User: The surface to be covered is a patch of loops, helices and strand on translation initiation factor 1A, where arginines and lysines mingle with tryptophans and leucines. The binder is a 77-residue minibinder.

Target: MGGRKPRGRGRSRGKGKKKGARPQLSKEEERRRIRMPRESEGEVLGVVLGLMGGSRMKVACKDGKERMCRIPGKLRNRVWVREGDVVIVRKWEIEGDKKGDVIWRYWPLQARILKEEGHI

Starting binder: QKREAIKAGLSPAELEEFELLELLDEMRPEFAYMKRQGFKFDEDEEDEEDDGPFSGKYMRAMYELSLSLKRKFGLPQ

Here is the predicted structure of the unmutated complex.
Amino acid sequence: MGGRKPRGRGRSRGKGKKKGARPQLSKEEERRRIRMPRESEGEVLGVVLGLMGGSRMKVACKDGKERMCRIPGKLRNRVWVREGDVVIVRKWEIEGDKKGDVIWRYWPLQARILKEEGHI
Amino acid sequence: QKREAIKAGLSPAELEEFELLELLDEMRPEFAYMKRQGFKFDEDEEDEEDDGPFSGKYMRAMYELSLSLKRKFGLPQ
């Protein structure tokens, strides 16, 4: 039996946990975490204009269209949005110019980076 | 408090951290909500494409970072 399982778990050999190591975020590192919309899947950036209750909201999308959007049930506990948040909207196949699902929310540093880069 | 006075004494790297703290402060309502939920989103996050900002694991890390930075700069928790 291969009892020599690489329990070395991640080969992290040092335990010198980065002394003084608070988690550090830089714009460069956070830029790599930014998920961009996938046009092939009907995704578009947007900014939440207002909440309508019931997990529904109006979103001003980058393609110039306002959409009534909702958070899909699978994501409801993981996607929490407020007015002014930057989000990814996946357009519905039917009435996609008017409706969509919010499938991603950026936190403020990511949203600032997107704005500085001209994406919104 | 006088955040400008604090910033005036910071190195460029510390200034980046302070500005990051200011952005994290915009998430205080989310942190409070997630604390009330016990960060339970960590239990259900396996099907995301990446560890995006909706991840409870990621949100907990950001919350802990905000506490660390507040301590570093002498700001209220």

Expert: Every structure and outcome here comes from computational prediction, not measurement. Each variant is compared with the parent sequence, the best design so far. The starting binder has no reliable placement on the target, so its contacts are unknown.

User: Is the binder improved by M62F, in its fourth helix?

Expert: It appears not; predicted binding worsens. A rigid ring replaces a flexible side chain, but no dependable pose shows what that does.

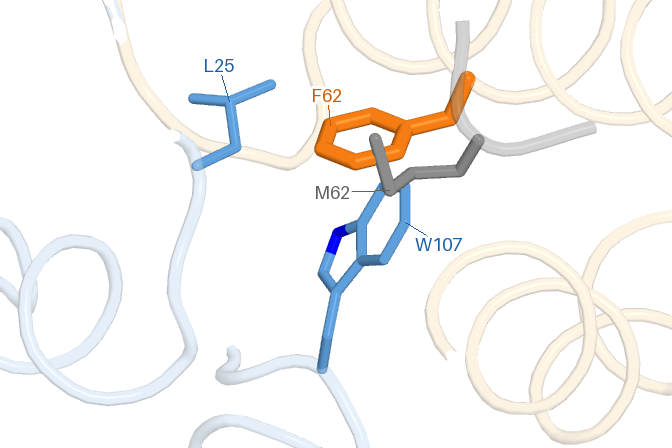
M62F near target L25 and W107, with the old side chain gray, the new one orange and target residues blue. Here and below, any dashes link polar atoms that lie close in one sampled model; some don't hold up in repeat predictions, and the text doesn't count them.

User: Is F41S+M62Q, in a loop and the fourth helix, an improvement or a regression?

Expert: A predicted regression, with the placement still uncertain. Both mutations trade hydrophobic side chains for polar ones, and either could be responsible.

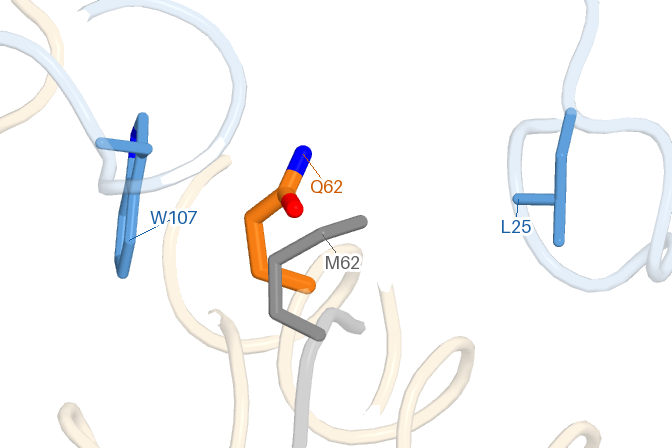
M62Q near target L25 and W107.

User: My colleague thinks Y58E, in the fourth helix, weakens binding. Is that true?

Expert: Yes, the prediction agrees. There is no trustworthy pose, but an acid apparently cannot stand in for this aromatic ring, even against a basic target.

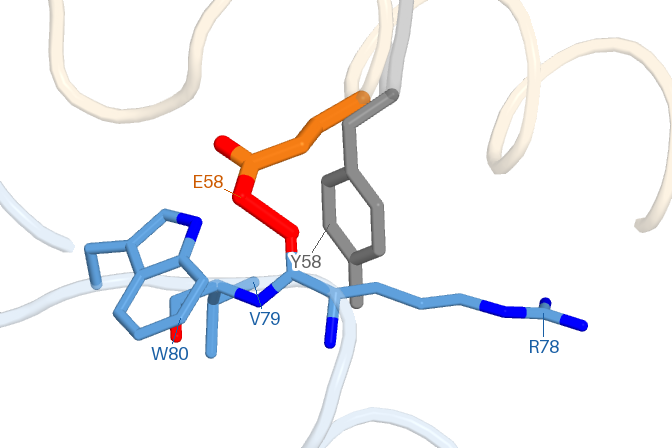
Y58E near target R78, V79 and W80, with the old binder overlaid on the new pose.

User: Would E26L+G52V, in the second helix and a loop, loosen the binder's grip?

Expert: Yes, its grip is expected to loosen. The pair removes a negative charge and a flexible glycine, but without a settled pose the cause stays open.

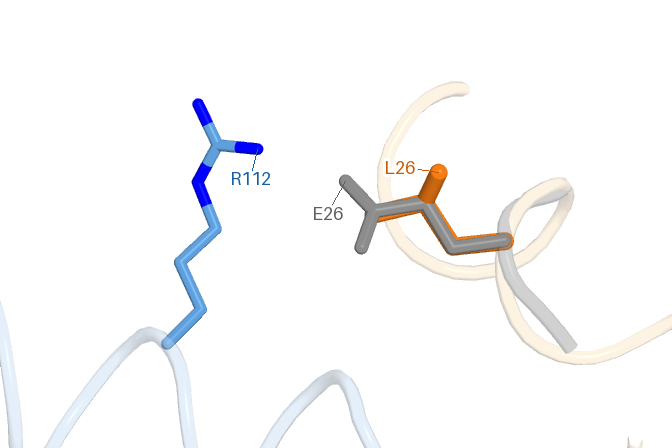
E26L near target R112, with the old binder overlaid on the new pose.

User: Is E17Y+D44W, also in the second helix and a loop, likely to hurt?

Expert: Yes, it likely hurts the modelled interaction. Exchanging these acids for aromatics leaves the binder's position unresolved.

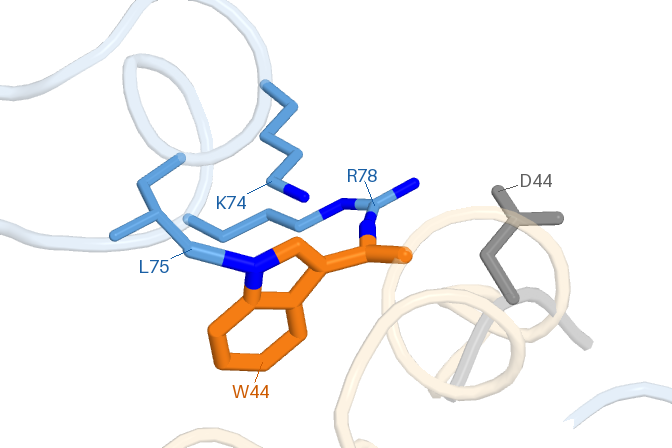
D44W near target K74, L75 and R78, with the old binder overlaid on the new pose.

User: Describe how the variant with E30P, in the binder's second helix, binds.

Expert: More weakly than the parent sequence, by prediction. Proline may disturb the helix, though there are no reliable contacts to consult.

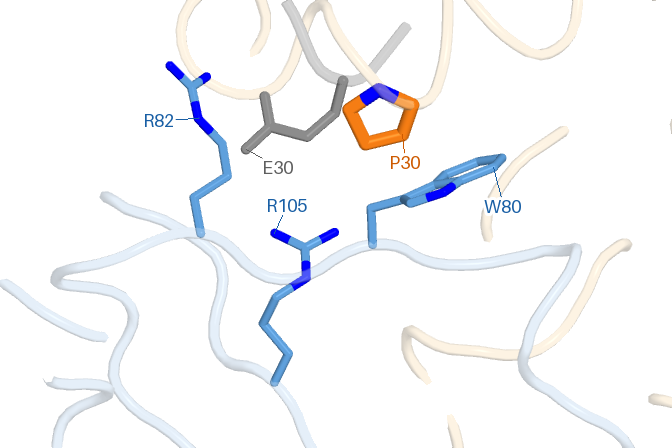
E30P near target W80, R82 and R105.

User: Does E17H+E48Q, in the second and third helices, improve the binder?

Expert: Apparently not; computed binding declines and the pose stays uncertain. Losing acids may reduce attraction to this basic surface.

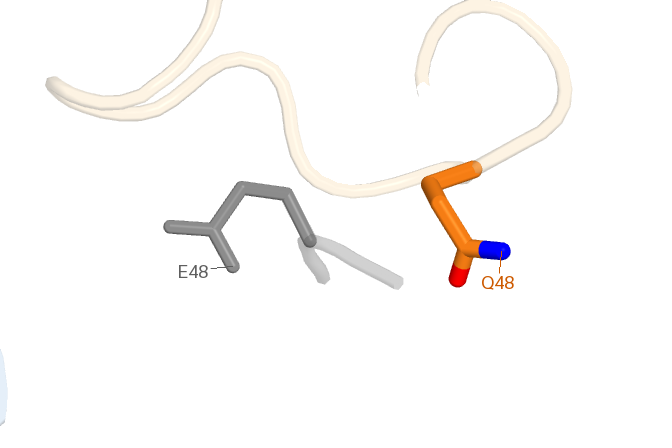
E48Q, with the old binder overlaid on the new pose and no target residue close enough to draw.

User: Is E45R+L65D, in the third and fourth helices, a step forward or back?

Expert: A step back in predicted binding. One mutation reverses a charge and the other introduces one, and no credible pose separates their effects.

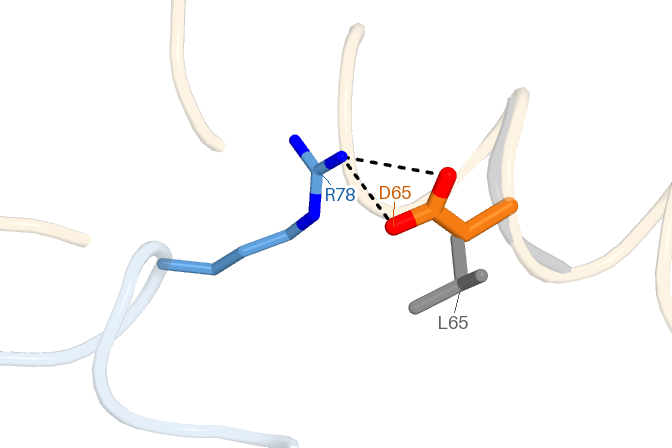
L65D near target R78, with the old binder overlaid on the new pose.

User: My colleague expects L65K to bind more poorly. What is your opinion?

Expert: Binder L65, in the fourth helix, has no assignable contacts. Contrary to that expectation, predicted binding is far stronger, and L65K joins the parent sequence. The binder now takes a defined pose, with K65 against target L25. Lysine may offer its hydrocarbon stem for packing while its charge stays in water, but that contact alone hardly explains so large a gain.

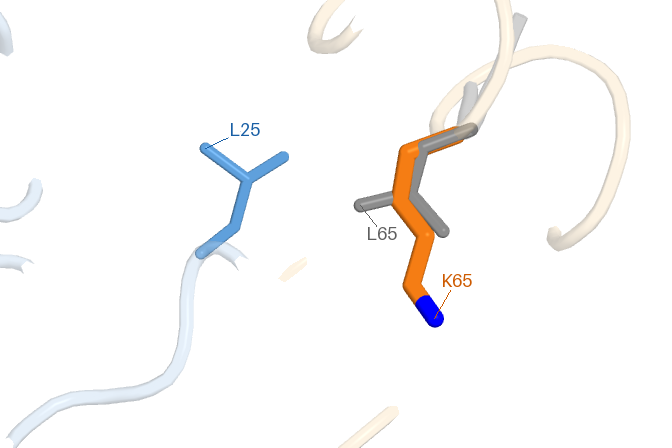
L65K near target L25, with the old binder overlaid on the new pose.

User: Would adding K2L+D51Y cost the binder its grip?

Expert: Binder K2, in the first helix, has no consistent target contact, and D51, in the third, only grazes target L75 and R78. The modelled grip tightens, so both mutations are carried forward with L65K.

L2 still has no steady partner, while Y51 hydrogen-bonds to the backbone of target K74 and lies against L75 and R78. The pose shifts: binder D47 and E48 form salt bridges with target R78 and R33 respectively, and binder P53 meets target W107, which loses its hydrogen bond to binder Y58. Tyrosine's mix of packing and hydrogen bonding is a plausible cause, but this round does not isolate it.

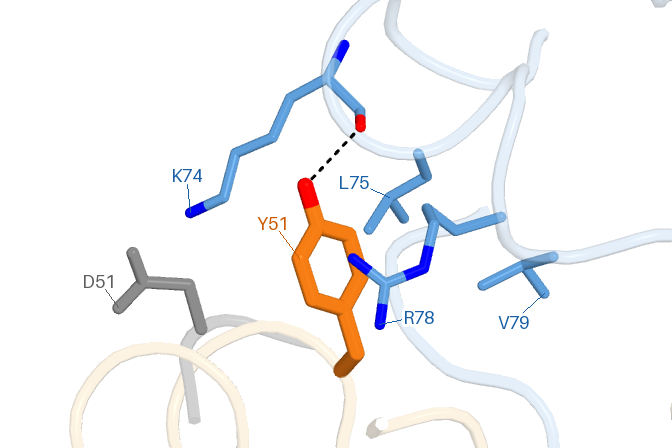
D51Y near target K74, L75, R78 and V79, with the old binder overlaid on the new pose.

User: Is Y58T likely to harm the interaction?

Expert: Binder Y58 rests against target P23, L25, E30 and R33, and hydrogen-bonds to target E30 and Q110. Yes, the predicted harm is large. T58 makes only a hydrogen bond to target R33. The binder shifts, losing the D50 salt bridge and Y51 hydrogen bond to target K74, as well as the bond from its F54 backbone to target R78. Together with Y58E, this suggests that polarity cannot replace the ring's reach and packing.

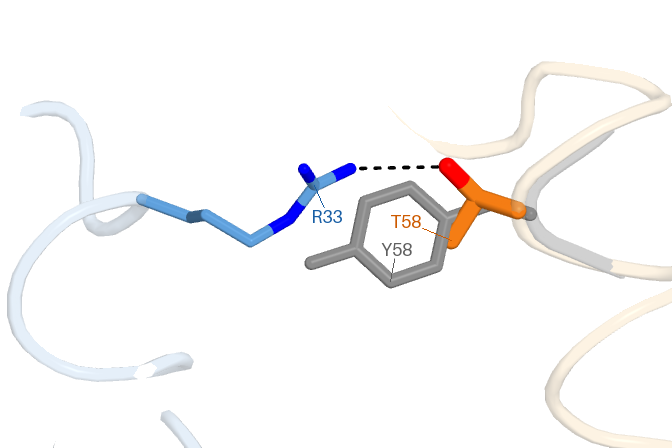
Y58T near target R33, with the old binder overlaid on the new pose.

User: How does the M62V variant bind compared with the parent sequence?

Expert: Binder M62 nestles against target L25 and W107. The variant is predicted to bind far more weakly, and it has no reliable pose. Valine is shorter, branched and less suited to a helix. Since phenylalanine also fares worse, as does glutamine in a paired mutation, the site probably prefers a long, flexible, nonpolar chain.

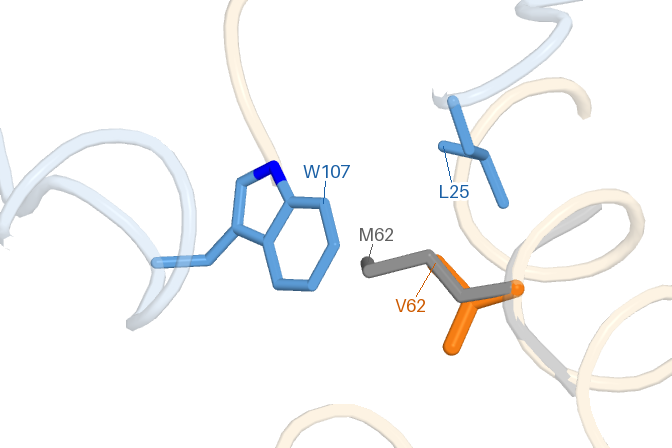
M62V near target L25 and W107, with the variant overlaid on the earlier design's pose.

User: Is the binder improved by L23M+Y51D?

Expert: Binder L23, in the second helix, touches target P108, L109 and R112, while Y51 engages target K74, L75 and R78. It appears not; predicted binding worsens.

M23 keeps the same partners, and D51 forms a salt bridge with target R78. In the shifted pose, binder Y33, F41 and P53 gain packing with target N77, R78 and V79 respectively. However, binder M27 leaves target P108, and the binder's D47 and E48 salt bridges break. Losing the tyrosine may matter most, though L23M could contribute.

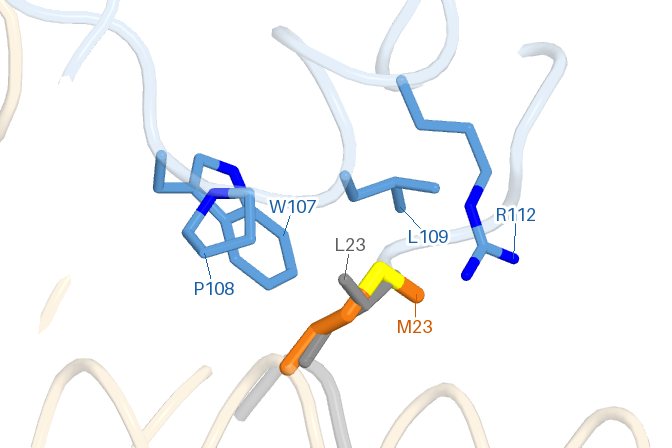
L23M near target W107, P108, L109 and R112.

User: Is E45D+F54G an improvement or a regression?

Expert: Binder E45 just brushes target K19 and G20. F54, in a binder loop, presses against target V79, R105 and W107, and its backbone hydrogen-bonds to target R78. The pair is a large predicted regression.

Neither new residue holds a steady contact. Binder M34 and Y58 gain packing with target W80 and W107 respectively, but the polar links from binder D47, D50 and Y51 to target R78 and K74 disappear. Glycine probably empties a hydrophobic site and slackens the loop, although its effect is not separated from that of E45D.

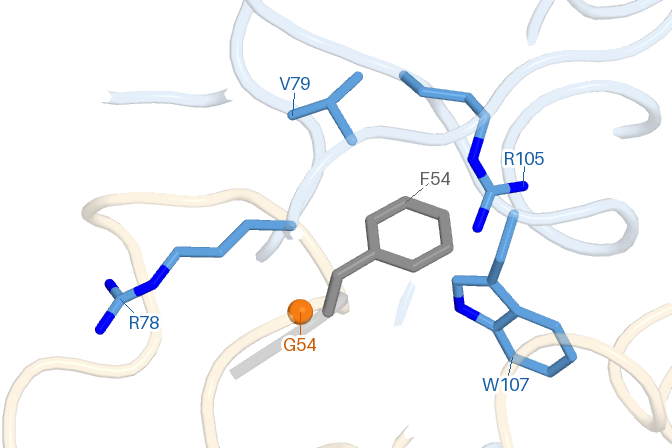
F54G near target R78, V79, R105 and W107.

User: My colleague suspects L20F+E45Q binds more poorly. Do you agree?

Expert: Binder L20, in the second helix, lightly touches target L25, W107 and L109, and E45 skims target K19 and G20. Yes, computed binding is far poorer, and the binder can no longer be placed with confidence. Phenylalanine might crowd the interface, or the lost charge might matter; no contacts settle the question.

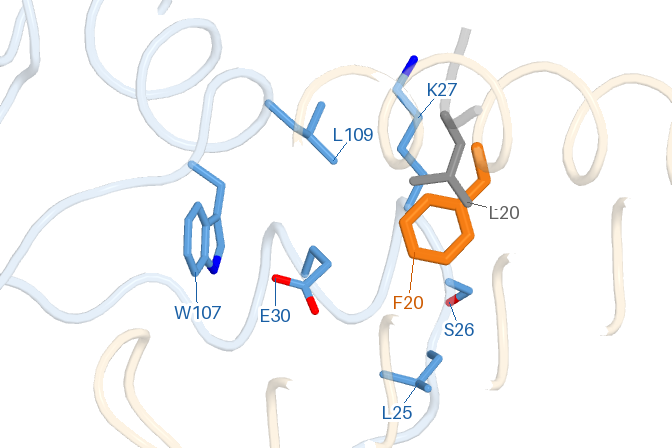
L20F near target L25, S26, K27, E30, W107 and L109.

User: Would the binder lose grip with P53F?

Expert: P53, in a binder loop, sits against target W104 and W107. Yes, the predicted grip loosens. F53 reaches target L75, I103, W104 and R105, and the pose moves. Binder Y58 gains a hydrogen bond to target W107, but the binder's D47 and D50 salt bridges and Y51 hydrogen bond are lost. Compact, rigid proline may hold the loop so that those neighbors can reach their partners.

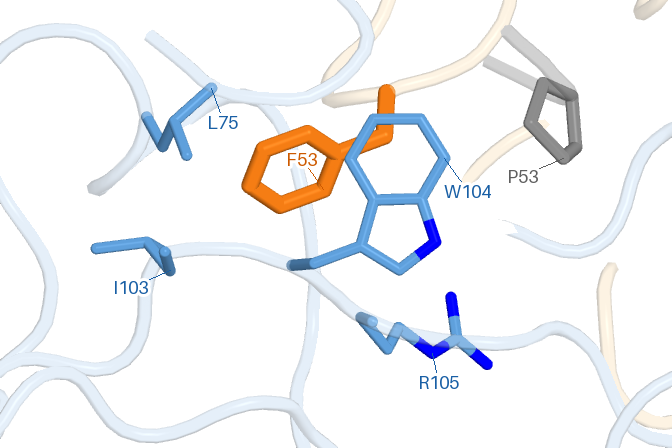
P53F near target L75, I103, W104 and R105, with the old binder overlaid on the new pose.

User: Could you tell me whether G52N is likely to hurt?

Expert: G52, in the same loop, has only glancing contact with target W104. Yes, it is expected to hurt. N52 leans on target R78, and binder Y58 hydrogen-bonds to target W107, but the shifted binder loses the salt bridges made by its D47, E48 and D50. Glycine's small size or backbone freedom may suit this loop, which also fits the earlier round containing G52V.

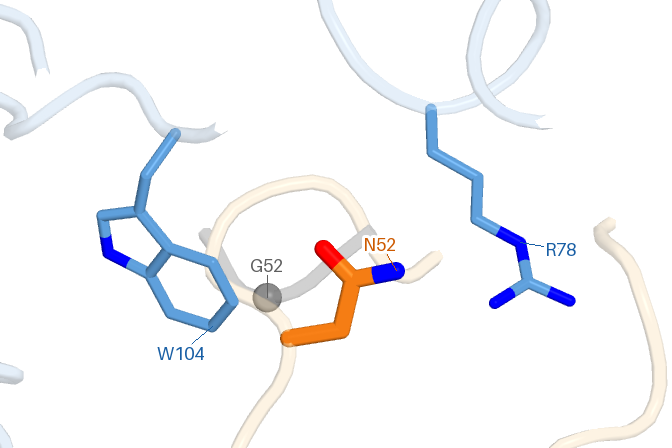
G52N near target R78 and W104.

User: Which design ranks highest overall?

Expert: The one carrying K2L+D51Y+L65K, which has a confidently modelled interface and is predicted to bind far better than the start.

Its sequence: QLREAIKAGLSPAELEEFELLELLDEMRPEFAYMKRQGFKFDEDEEDEEDYGPFSGKYMRAMYEKSLSLKRKFGLPQ

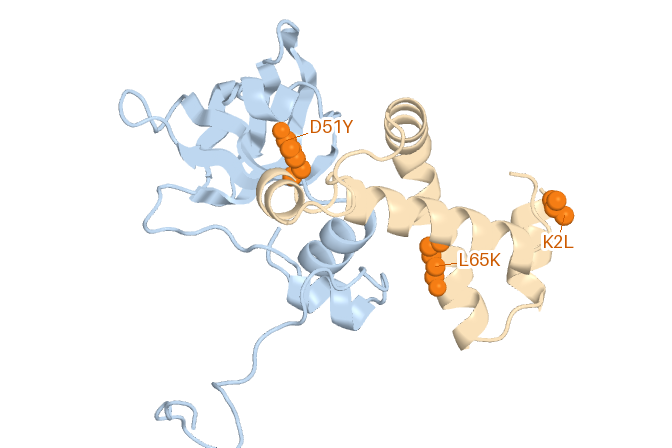
The whole final complex, with the target pale blue, the binder pale orange and side chains that differ from the start as orange spheres.

User: What does this target want from a binder?

Expert: The predictions favor a hydrophobic center over target L25, W107 and P108. The binder supplies it through nonpolar L23, L24 and M27 in the second helix, aromatic F54 in the loop, and Y58 and flexible M62 in the fourth helix. Tyrosine appears to suit binder positions 51 and 58 because it both packs and hydrogen-bonds. Lysine is strongly preferred to leucine at 65, and glycine and proline are favored at 52 and 53.

Around that center, the predictions favor acids facing the target's basic residues: binder E30 with target R82 and R105, and binder D47, E48, D50 and E64 with target R78, R33, K74 and R22 respectively. These pairings come from the modelled structure, and most are not tested individually.

They argue against shrinking binder residues 58 or 62, putting a ring at 62 or proline at 30, and enlarging 52 or 53. Paired mutations also caution against removing the rings at 51 and 54 or adding one at 20. A new local contact tends to be a poor trade when it shifts the binder and breaks the surrounding salt bridges.